Scientist: The target is triosephosphate isomerase from an Acidobacteriota bacterium: MPGRYAIANWKMNLPPEGIDAYLQRLRAPDGARVVIAPPFPYVKELVRRATVAGQNCADRPSGPLTGEVSASMLRDCGATFVIIGHSERRSSFCEDDAMIARKLAVAIDSGLTPILCVGEAQNVRDSGGAATFVANQIKLSAVPPLDRAAEVVIAYEPVWAIGTGRNATGAMVAEMVTEIREALTRFWPARHAKNTPILYGGSVTPDNLADLCENGDVDGYLVGGASLDPLKFSMICEGVANLGQS

The starting binder is this nanobody, numbered sequentially: EVQLLESGGGEVQPGGSLRLSCAASGFTLDDYFLSWYRQAPGKQREWVSTIIREGFTSYAESVKGRFTISRDNAKNTLYLQMSSLRAEDTAVYYCATRRARPVLGTGDSKRYWGQGTLVTVKP

The predicted pose of the binder on its target:
């Protein structure tokens, strides 16, 4: 059975009332694995009070990469997860599948659990190519260290639904979950095919959470803007604990 | 032992109002997610609304602006004020609770359900 995740991707933001107030107000049931991904300067502050993900890591273990943060630095600070290949990095920082594969490899080798983001742009979906496109992203991420990874988390981010006011329906998400699971079976080591958590990483709000929970066939959420509000994120954590309840 | 008892259901005309109550015993409301769900005949149970401590509320889109969730800690009671009722609101309404723990807290967060109260909105 895949794990159930609620992942707060703060992006380049902090909670408006500060980290201490956020953590005092945040609540979750035991059925939701809660992970917070703060900006890099705040990782070490948070690791004693929450499970922490880095928002990125370098594609090499070390080197003359002024400004970059390695996977081993994140692990040394106490992070246990790292977001890799987020759509904003693919678009704004030109991360391609080859770079993302290298990041995945170094993250696994450093003992981090990667949160690998995949997803299609609107023109790809409109042409009927979404499943093939996302399957290819998974294929190109099939790196040898996957044989040694205890867990990898997939976040499905339909790029056209991120911050646009267009929301993927639960039914659309469930179709893509099936296609992603099939791609994992085809291209990744067998140990990951059945048990890899697949999260929804597009817009999650109170308005669409019920449809996603009921119909989306997801193992949780990678949450952007709503994750900065501890009470909204608490509602999402409750929703995650309801996934798979019969 | 956690127990939940709903009341306040009944028949109502379209556009009418009802107030549902959920009397809770065996726990205090502040430490729990408190929710209403509903189940129409032949349909799956669906989420309606949740309230948590500090009074933060969330609603399903189908009821937003028409339903208000609230609680009374002194009476250990959760409420759902329903207004502008429609035929599609006909359902058995359930209250549900689950312990709301700090992020690194431990312990069981099993969901507890009431027995339900029937709301019928006449055609």
């Amino acid at each position: 059975m895949p794990g159930r995740y609620a992942i707060a991707n703060w992006k380049m933001n902090l909670p408006p009332e500060g980290i201490d107030a956020y953590l005092q107000r945040l609540r979750a049931p035991d059925g939701a694995r809660v992970v917070i991904a703060p900006p890099f300067p705040y990782v070490k502050e948070l690791v004693r009070r929450a499970t922490v993900a880095g928002q990125n890591c370098a594609d090499r273990p070390s080197g003359p990469l002024t400004g970059e943060v390695s996977a081993s630095m994140l692990r040394d600070c106490g992070a246990t997860f790292v977001i890799i290949g987020h759509s904003e990095r693919r678009s704004s920082f030109c991360e391609d599948d080859a770079m993302i594969a290298r990041k995945l490899a170094v993250a696994i080798d450093s003992g981090l659990t990667p949160i690998l983001c995949v997803g299609e742009a609107q023109n790809v979906r409109d042409s009927g190519g979404a499943a093939t496109f996302v399957a290819n992203q998974i294929k190109l991420s099939a790196v040898p260290p996957l044989d040694r990874a205890a867990e990898v988390v997939i976040a499905y981010e339909p790029v056209w639904a991120i911050g646009t006011g267009r929301n993927a329906t639960g039914a659309m998400v469930a179709e893509m979950v099936t296609e992603i699971r099939e791609a994992l079976t085809r291209f990744w080591p067998a140990r990951h095919a059945k048990n890899t958590p697949i999260l929804y990483g597009g817009s999650v709000t109170p308005d669409n959470l019920a449809d996603l929970c009921e119909n989306g066939d997801v193992d949780g959420y990678l949450v952007g803007g709503a994750s900065l509000d501890p009470l909204k994120f608490s509602m999402i954590c409750e929703g995650v604990a309801n996934l798979g309840q019969s | 032992e956690v127990q939940l008892l709903e009341s306040g259901g009944g028949e109502v005309q379209p556009g009418g109002s009802l107030r549902l109550s959920c009397a809770a015993s065996g726990f205090t409301l502040d430490d729990y997610f408190l929710s209403w769900y509903r189940q129409a005949p032949g349909k799956q149970r669906e989420w309606v609304s949740t309230i948590i401590r500090e009074g933060f509320t969330s609603y399903a889109e189908s009821v937003k602006g028409r339903f208000t969730i609230s609680r009374d800690n002194a009476k250990n009671t959760l409420y759902l004020q329903m207004s502008s009722l429609r035929a599609e609101d006909t359902a058995v309404y359930y209250c549900a609770t689950r312990r709301a723990r700090p992020v690194l807290g431990t312990g069981d967060s099993k969901r507890y359900w009431g027995q339900g109260t029937l709301v019928t909105v006449k055609p």

Colleague: All structures and binding outcomes here are computed predictions, not measurements.

Scientist: In the binder's CDR3 loop, Ser109 rests against target Pro29 and Asp30 and hydrogen-bonds with Asp30. Is Ser109→Tyr likely to harm binding?

Colleague: Yes, the predicted harm is large. This candidate has no reliably modelled position on the target. A bulky ring probably cannot reproduce serine's close hydrogen bonding.

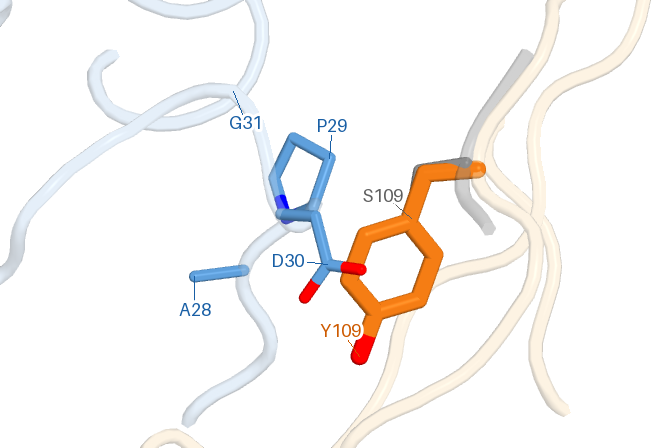
Ser109→Tyr, with the old side chain gray, the new one orange, and target residues, including Pro29 and Asp30, blue. Only one of the repeated predictions is pictured each time, with dashes for its possible hydrogen bonds; some don't hold up in repeat predictions, and the text doesn't count them.

Scientist: CDR3's Leu104 lies against target Arg49 and Ala50. How does predicted affinity change with Leu104→Gly?

Colleague: It rises, and this becomes the running best. Glycine makes no lasting target contact, so the contacts don't explain the gain. Perhaps the loop settles more easily.

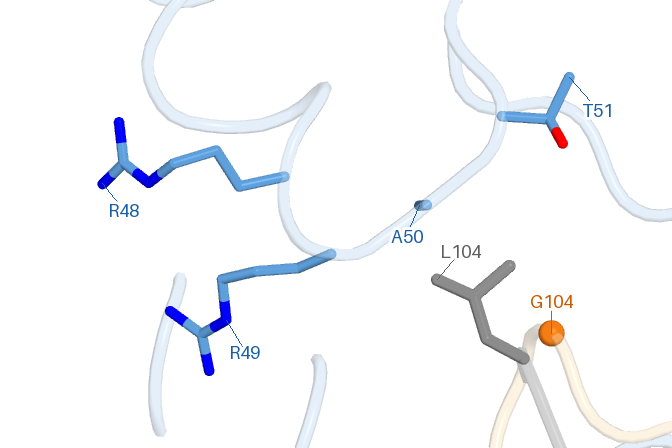
Leu104→Gly beside target Arg49 and Ala50.

Scientist: Ile52, in CDR2, contacts target Leu231 and Met235. Imagine the running best with only Ile52→Thr. How would its affinity compare?

Colleague: Predicted affinity is lower. Threonine only grazes those residues, and is probably too small and polar for this hydrophobic helix surface.

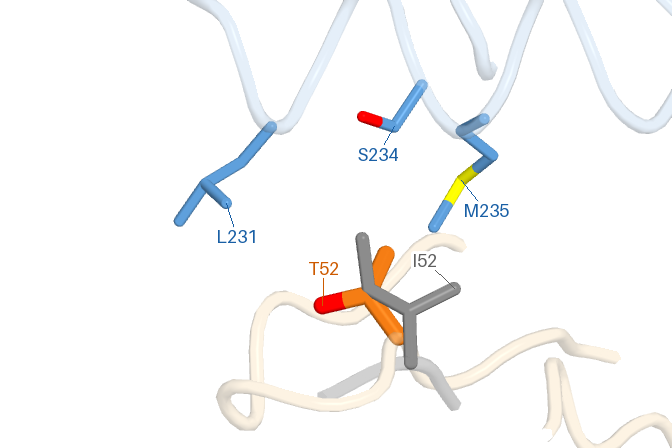
Ile52→Thr beside target Leu231 and Met235.

Scientist: CDR3's Pro102 leans on target Arg27. Does Pro102→Asp gain or lose affinity?

Colleague: It is predicted to lose a great deal, and no dependable complex emerges. Although aspartate might attract arginine, proline's rigidity may matter more for shaping the loop.

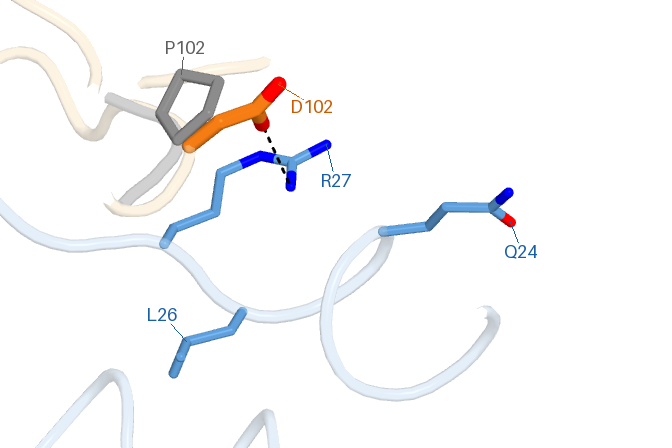
Pro102→Asp near target Leu26 and Arg27.

Scientist: CDR3's Arg98 touches target Pro29 and Ala241, forms a salt bridge with Glu238, and hydrogen-bonds to Asn242 and Gln245. Arg98→Phe: keep or toss?

Colleague: Toss; predicted binding worsens sharply. The binder's placement becomes uncertain, plausibly because phenylalanine supplies neither the charge nor the side-chain hydrogen bonds.

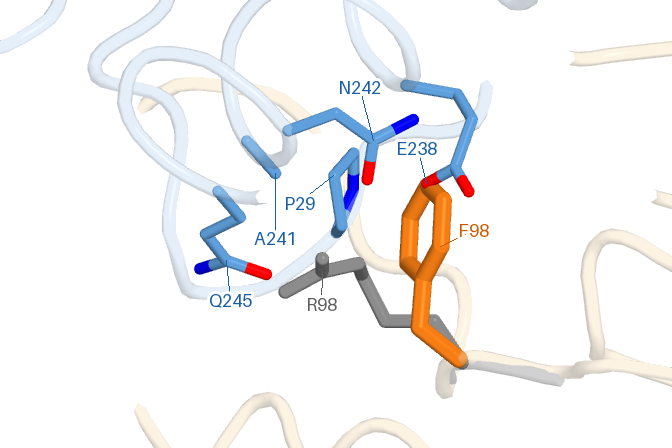
Arg98→Phe, laid onto the earlier design's pose, near target Glu238 and Asn242.

Scientist: CDR2's Thr50 touches target Met235, while CDR3's Thr106 has no consistent target partner. Is Thr50→Tyr + Thr106→Tyr likely to be harmful?

Colleague: Yes, binding is expected to weaken. Tyr50 lies against target Met235 and Glu238, and Tyr106 brushes target Asp30. These contacts don't explain the loss, and neither edit can be blamed alone.

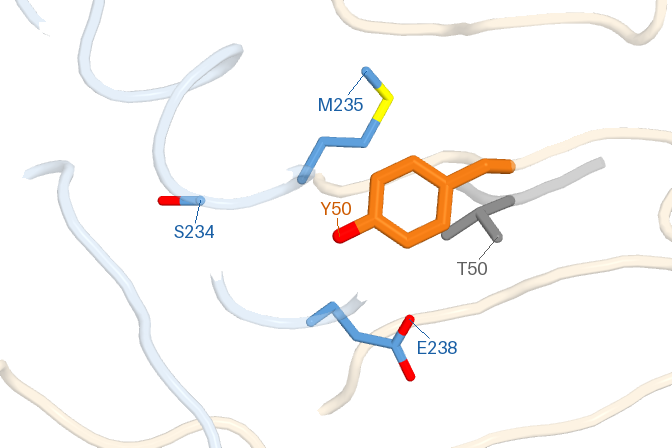
Thr50→Tyr beside target Met235 and Glu238.

Scientist: CDR2's Arg53 sits near target Arg27, another positive charge. Describe the change in predicted affinity from Arg53→Lys.

Colleague: It falls. Lysine holds no stable contact with the target. It may retain the unfavorable charge while offering no packing, though why it trails arginine is unclear.

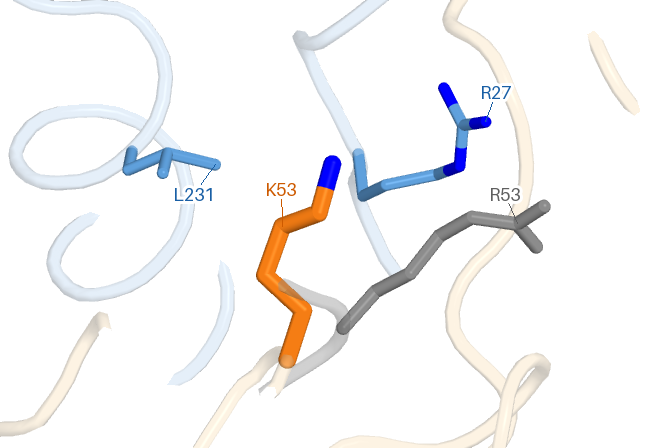
Arg53→Lys near target Arg27 and Leu231.

Scientist: CDR1's Phe33 nestles against target Arg27, Ala28, Pro29, Ser234 and Glu238, and binder Arg53 still neighbors target Arg27. How would a version with Phe33→Ser + Arg53→Asp compare?

Colleague: Its predicted affinity is far lower, with no trustworthy binding arrangement. Losing the ring's broad packing may outweigh any charge attraction, but this candidate cannot separate the edits.

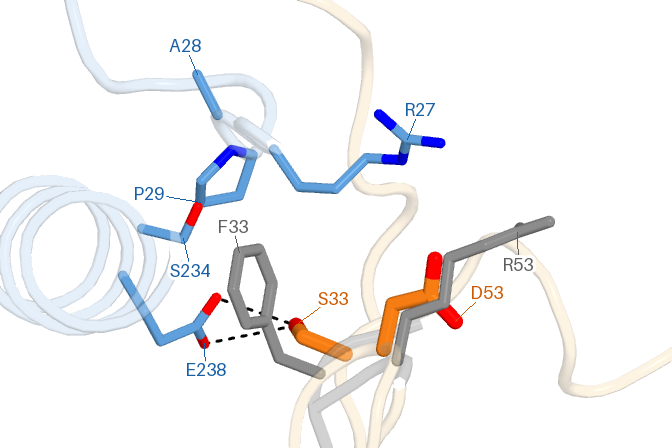
Phe33→Ser + Arg53→Asp near target Arg27, Pro29 and Glu238.

Scientist: In CDR3, Val103 touches target Leu26 and Val34. Arg111 forms a salt bridge with target Glu238, and both touches and hydrogen-bonds to Asn242. Does Val103→Phe + Arg111→Lys gain or lose affinity?

Colleague: It gains predicted affinity, and both edits join the running best. Phe103 contacts target Leu23, Leu26, Val34 and Ala50, and forms a backbone hydrogen bond with Leu26. Lys111 keeps the hydrogen bond to target Asn242, without a salt bridge in this model. Elsewhere, binder Ala100 gains a hydrogen bond to target Arg27, while some packing is lost. The ring plausibly fills a hydrophobic pocket better, but neither edit is tested alone.

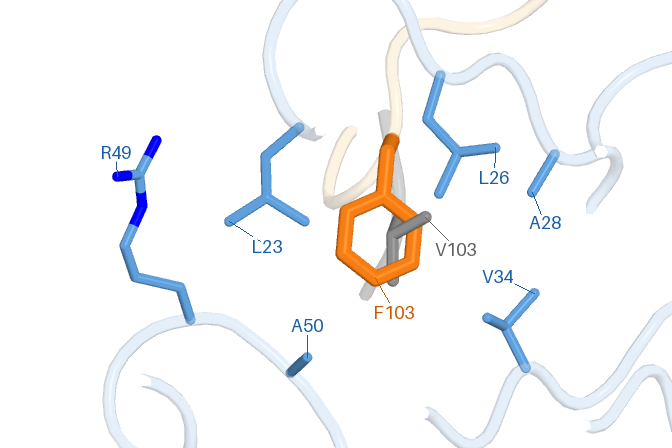
Val103→Phe among target Leu23, Leu26, Val34 and Ala50.

Scientist: CDR3's Ala100 touches target Arg27 and hydrogen-bonds to it through its backbone, while Pro102 now skims target Leu26 and Arg27. Ala100→Tyr + Pro102→Glu: keep or toss?

Colleague: Toss; predicted binding is much worse, and the complex cannot be modelled with confidence. Added bulk, lost proline rigidity, or both could distort the loop.

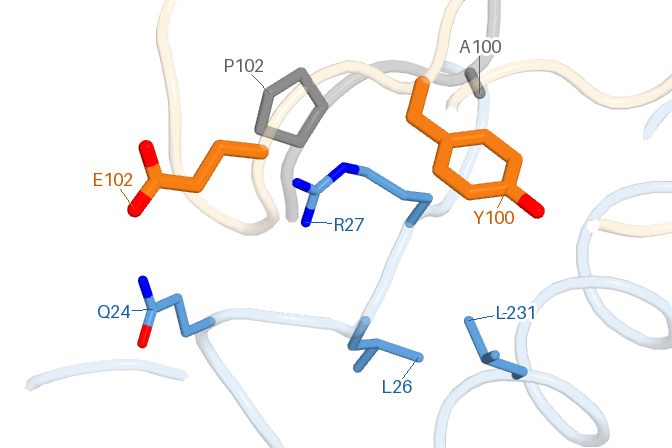
Ala100→Tyr + Pro102→Glu near target Leu26 and Arg27.

Scientist: Binder Arg53 remains close to the like charge of target Arg27. Is Arg53→Ile likely to harm binding?

Colleague: No, it is predicted to help, and becomes part of the running best. Isoleucine fits against target Arg27 and Leu231, although binder Ser58 loses contact with target Pro206. It probably replaces repulsion with nonpolar packing, which lysine does not achieve.

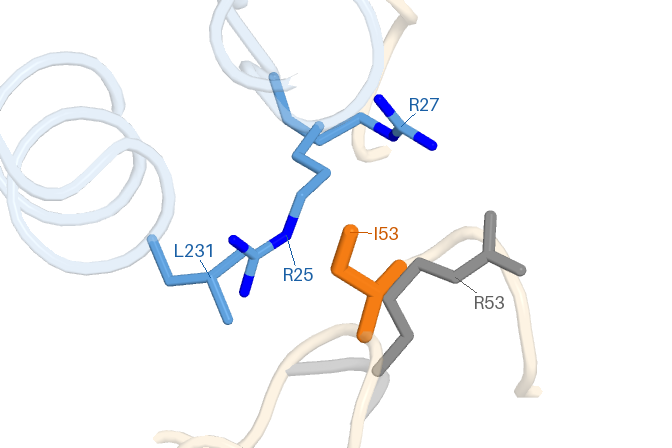
Arg53→Ile beside target Arg27 and Leu231.

Scientist: Binder Arg98 now touches target Pro29, pairs with Glu238 and hydrogen-bonds to Asn242. What happens to predicted affinity with Arg98→Thr?

Colleague: It falls steeply. Threonine scarcely reaches target Pro29 and Glu238, and binder Ser109 loses its hydrogen bond to target Asp30. Together with the phenylalanine result, this suggests the position needs both reach and positive charge.

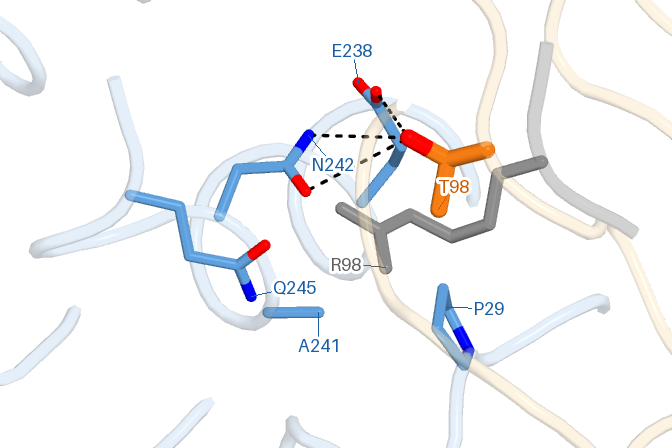
Arg98→Thr near target Pro29, Glu238 and Asn242.

Scientist: Binder Ser109 currently touches target Pro29 and hydrogen-bonds to Asp30's backbone. Imagine Ser109→Tyr on this running best. How would affinity compare?

Colleague: It is predicted to be far lower. Tyrosine lies against both residues but lacks that hydrogen bond. Binder Pro102 and Gly107 gain contacts with target Arg27 and Asp30, respectively, but binder Arg101 loses its hydrogen bonds to target Ala28 and its contact with Asp30. The ring seems to push the loop out of alignment.

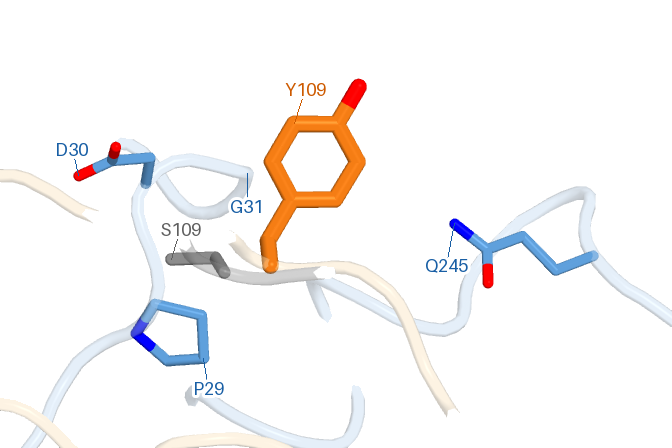
Ser109→Tyr near target Pro29, Asp30 and Gly31.

Scientist: CDR2's Tyr59 makes only glancing contact with target Asp207. Does Tyr59→Arg gain or lose affinity?

Colleague: Neither; predicted affinity is about the same, so tyrosine stays. Arg59 forms a salt bridge with target Asp207 while the binder's framework Lys64 loses its own, so one bridge apparently just replaces another.

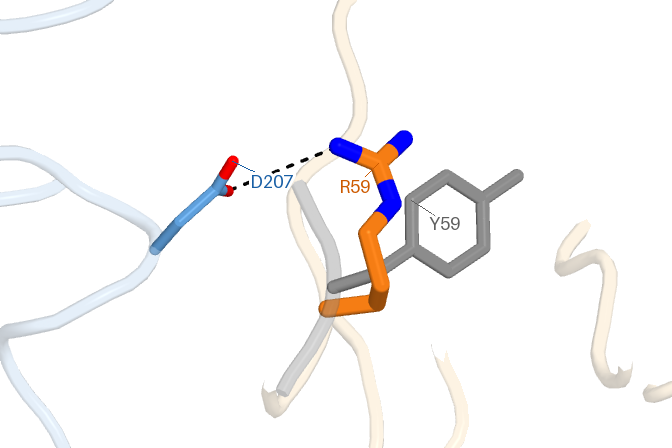
Tyr59→Arg beside target Asp207.

Scientist: Binder Ala100 rests against target Arg27. Ala100→Val: keep or toss?

Colleague: Toss; predicted binding worsens. Valine still touches Arg27, but binder Arg101 loses its hydrogen bonds to target Ala28 and its contact with Asp30. The branched side chain may displace the neighboring backbone.

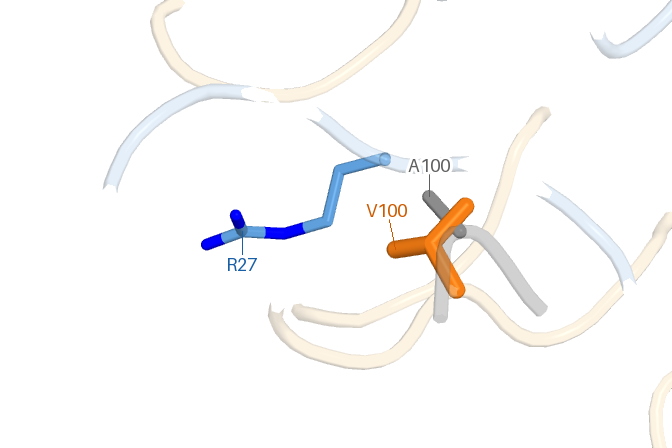
Ala100→Val beside target Arg27.

Scientist: Binder Lys111 now has a salt bridge with target Glu238 and a hydrogen bond to Asn242. Is Lys111→His likely to be harmful?

Colleague: Yes, weaker binding is predicted. Histidine keeps the hydrogen bond but loses the salt bridge, probably because it is shorter and mostly uncharged.

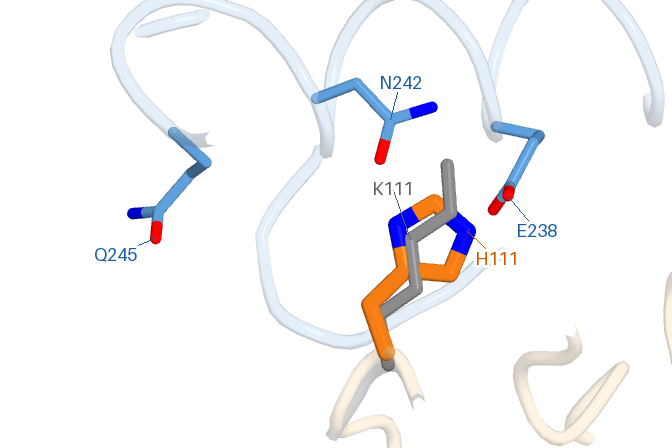
Lys111→His near target Glu238 and Asn242.

Scientist: Which design is best overall?

Colleague: The one carrying Arg53→Ile + Val103→Phe + Leu104→Gly + Arg111→Lys. It is predicted to bind far better than the start, with a confidently modelled interface. Its sequence is: EVQLLESGGGEVQPGGSLRLSCAASGFTLDDYFLSWYRQAPGKQREWVSTIIIEGFTSYAESVKGRFTISRDNAKNTLYLQMSSLRAEDTAVYYCATRRARPFGGTGDSKKYWGQGTLVTVKP

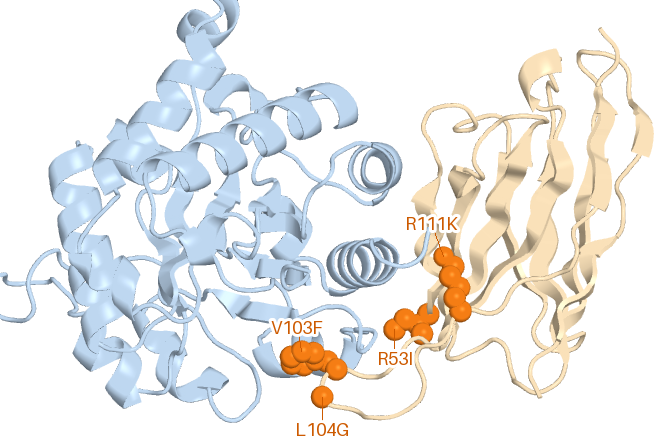
The whole final complex, with the target pale blue, the binder pale orange, and side chains that differ from the start as orange spheres.

Scientist: What does this target want from a binder?

Colleague: The predictions favor hydrophobic cover for target Leu231 and Met235, supplied by binder Ile52, Ile53 and Phe56. Binder Phe33 spreads across target Arg27, Pro29 and Glu238, while binder Phe103 reaches target Leu23, Leu26 and Val34, though neither ring's contribution is isolated. Target Glu238 and Asn242 favor long, positive hydrogen-bond donors at binder positions 98 and 111.

In CDR3, the predictions favor small residues at 100, 104 and 109 and proline at 102, probably so that the loop's backbone can lie close to target Leu26 through Asp30. They argue against adding bulk at binder 100 or 109, an acid at 102, a smaller polar residue at 52, positive charge at 53, or losing the charge at 98 or 111. A new salt bridge to target Asp207 brings no predicted gain when it displaces an existing one.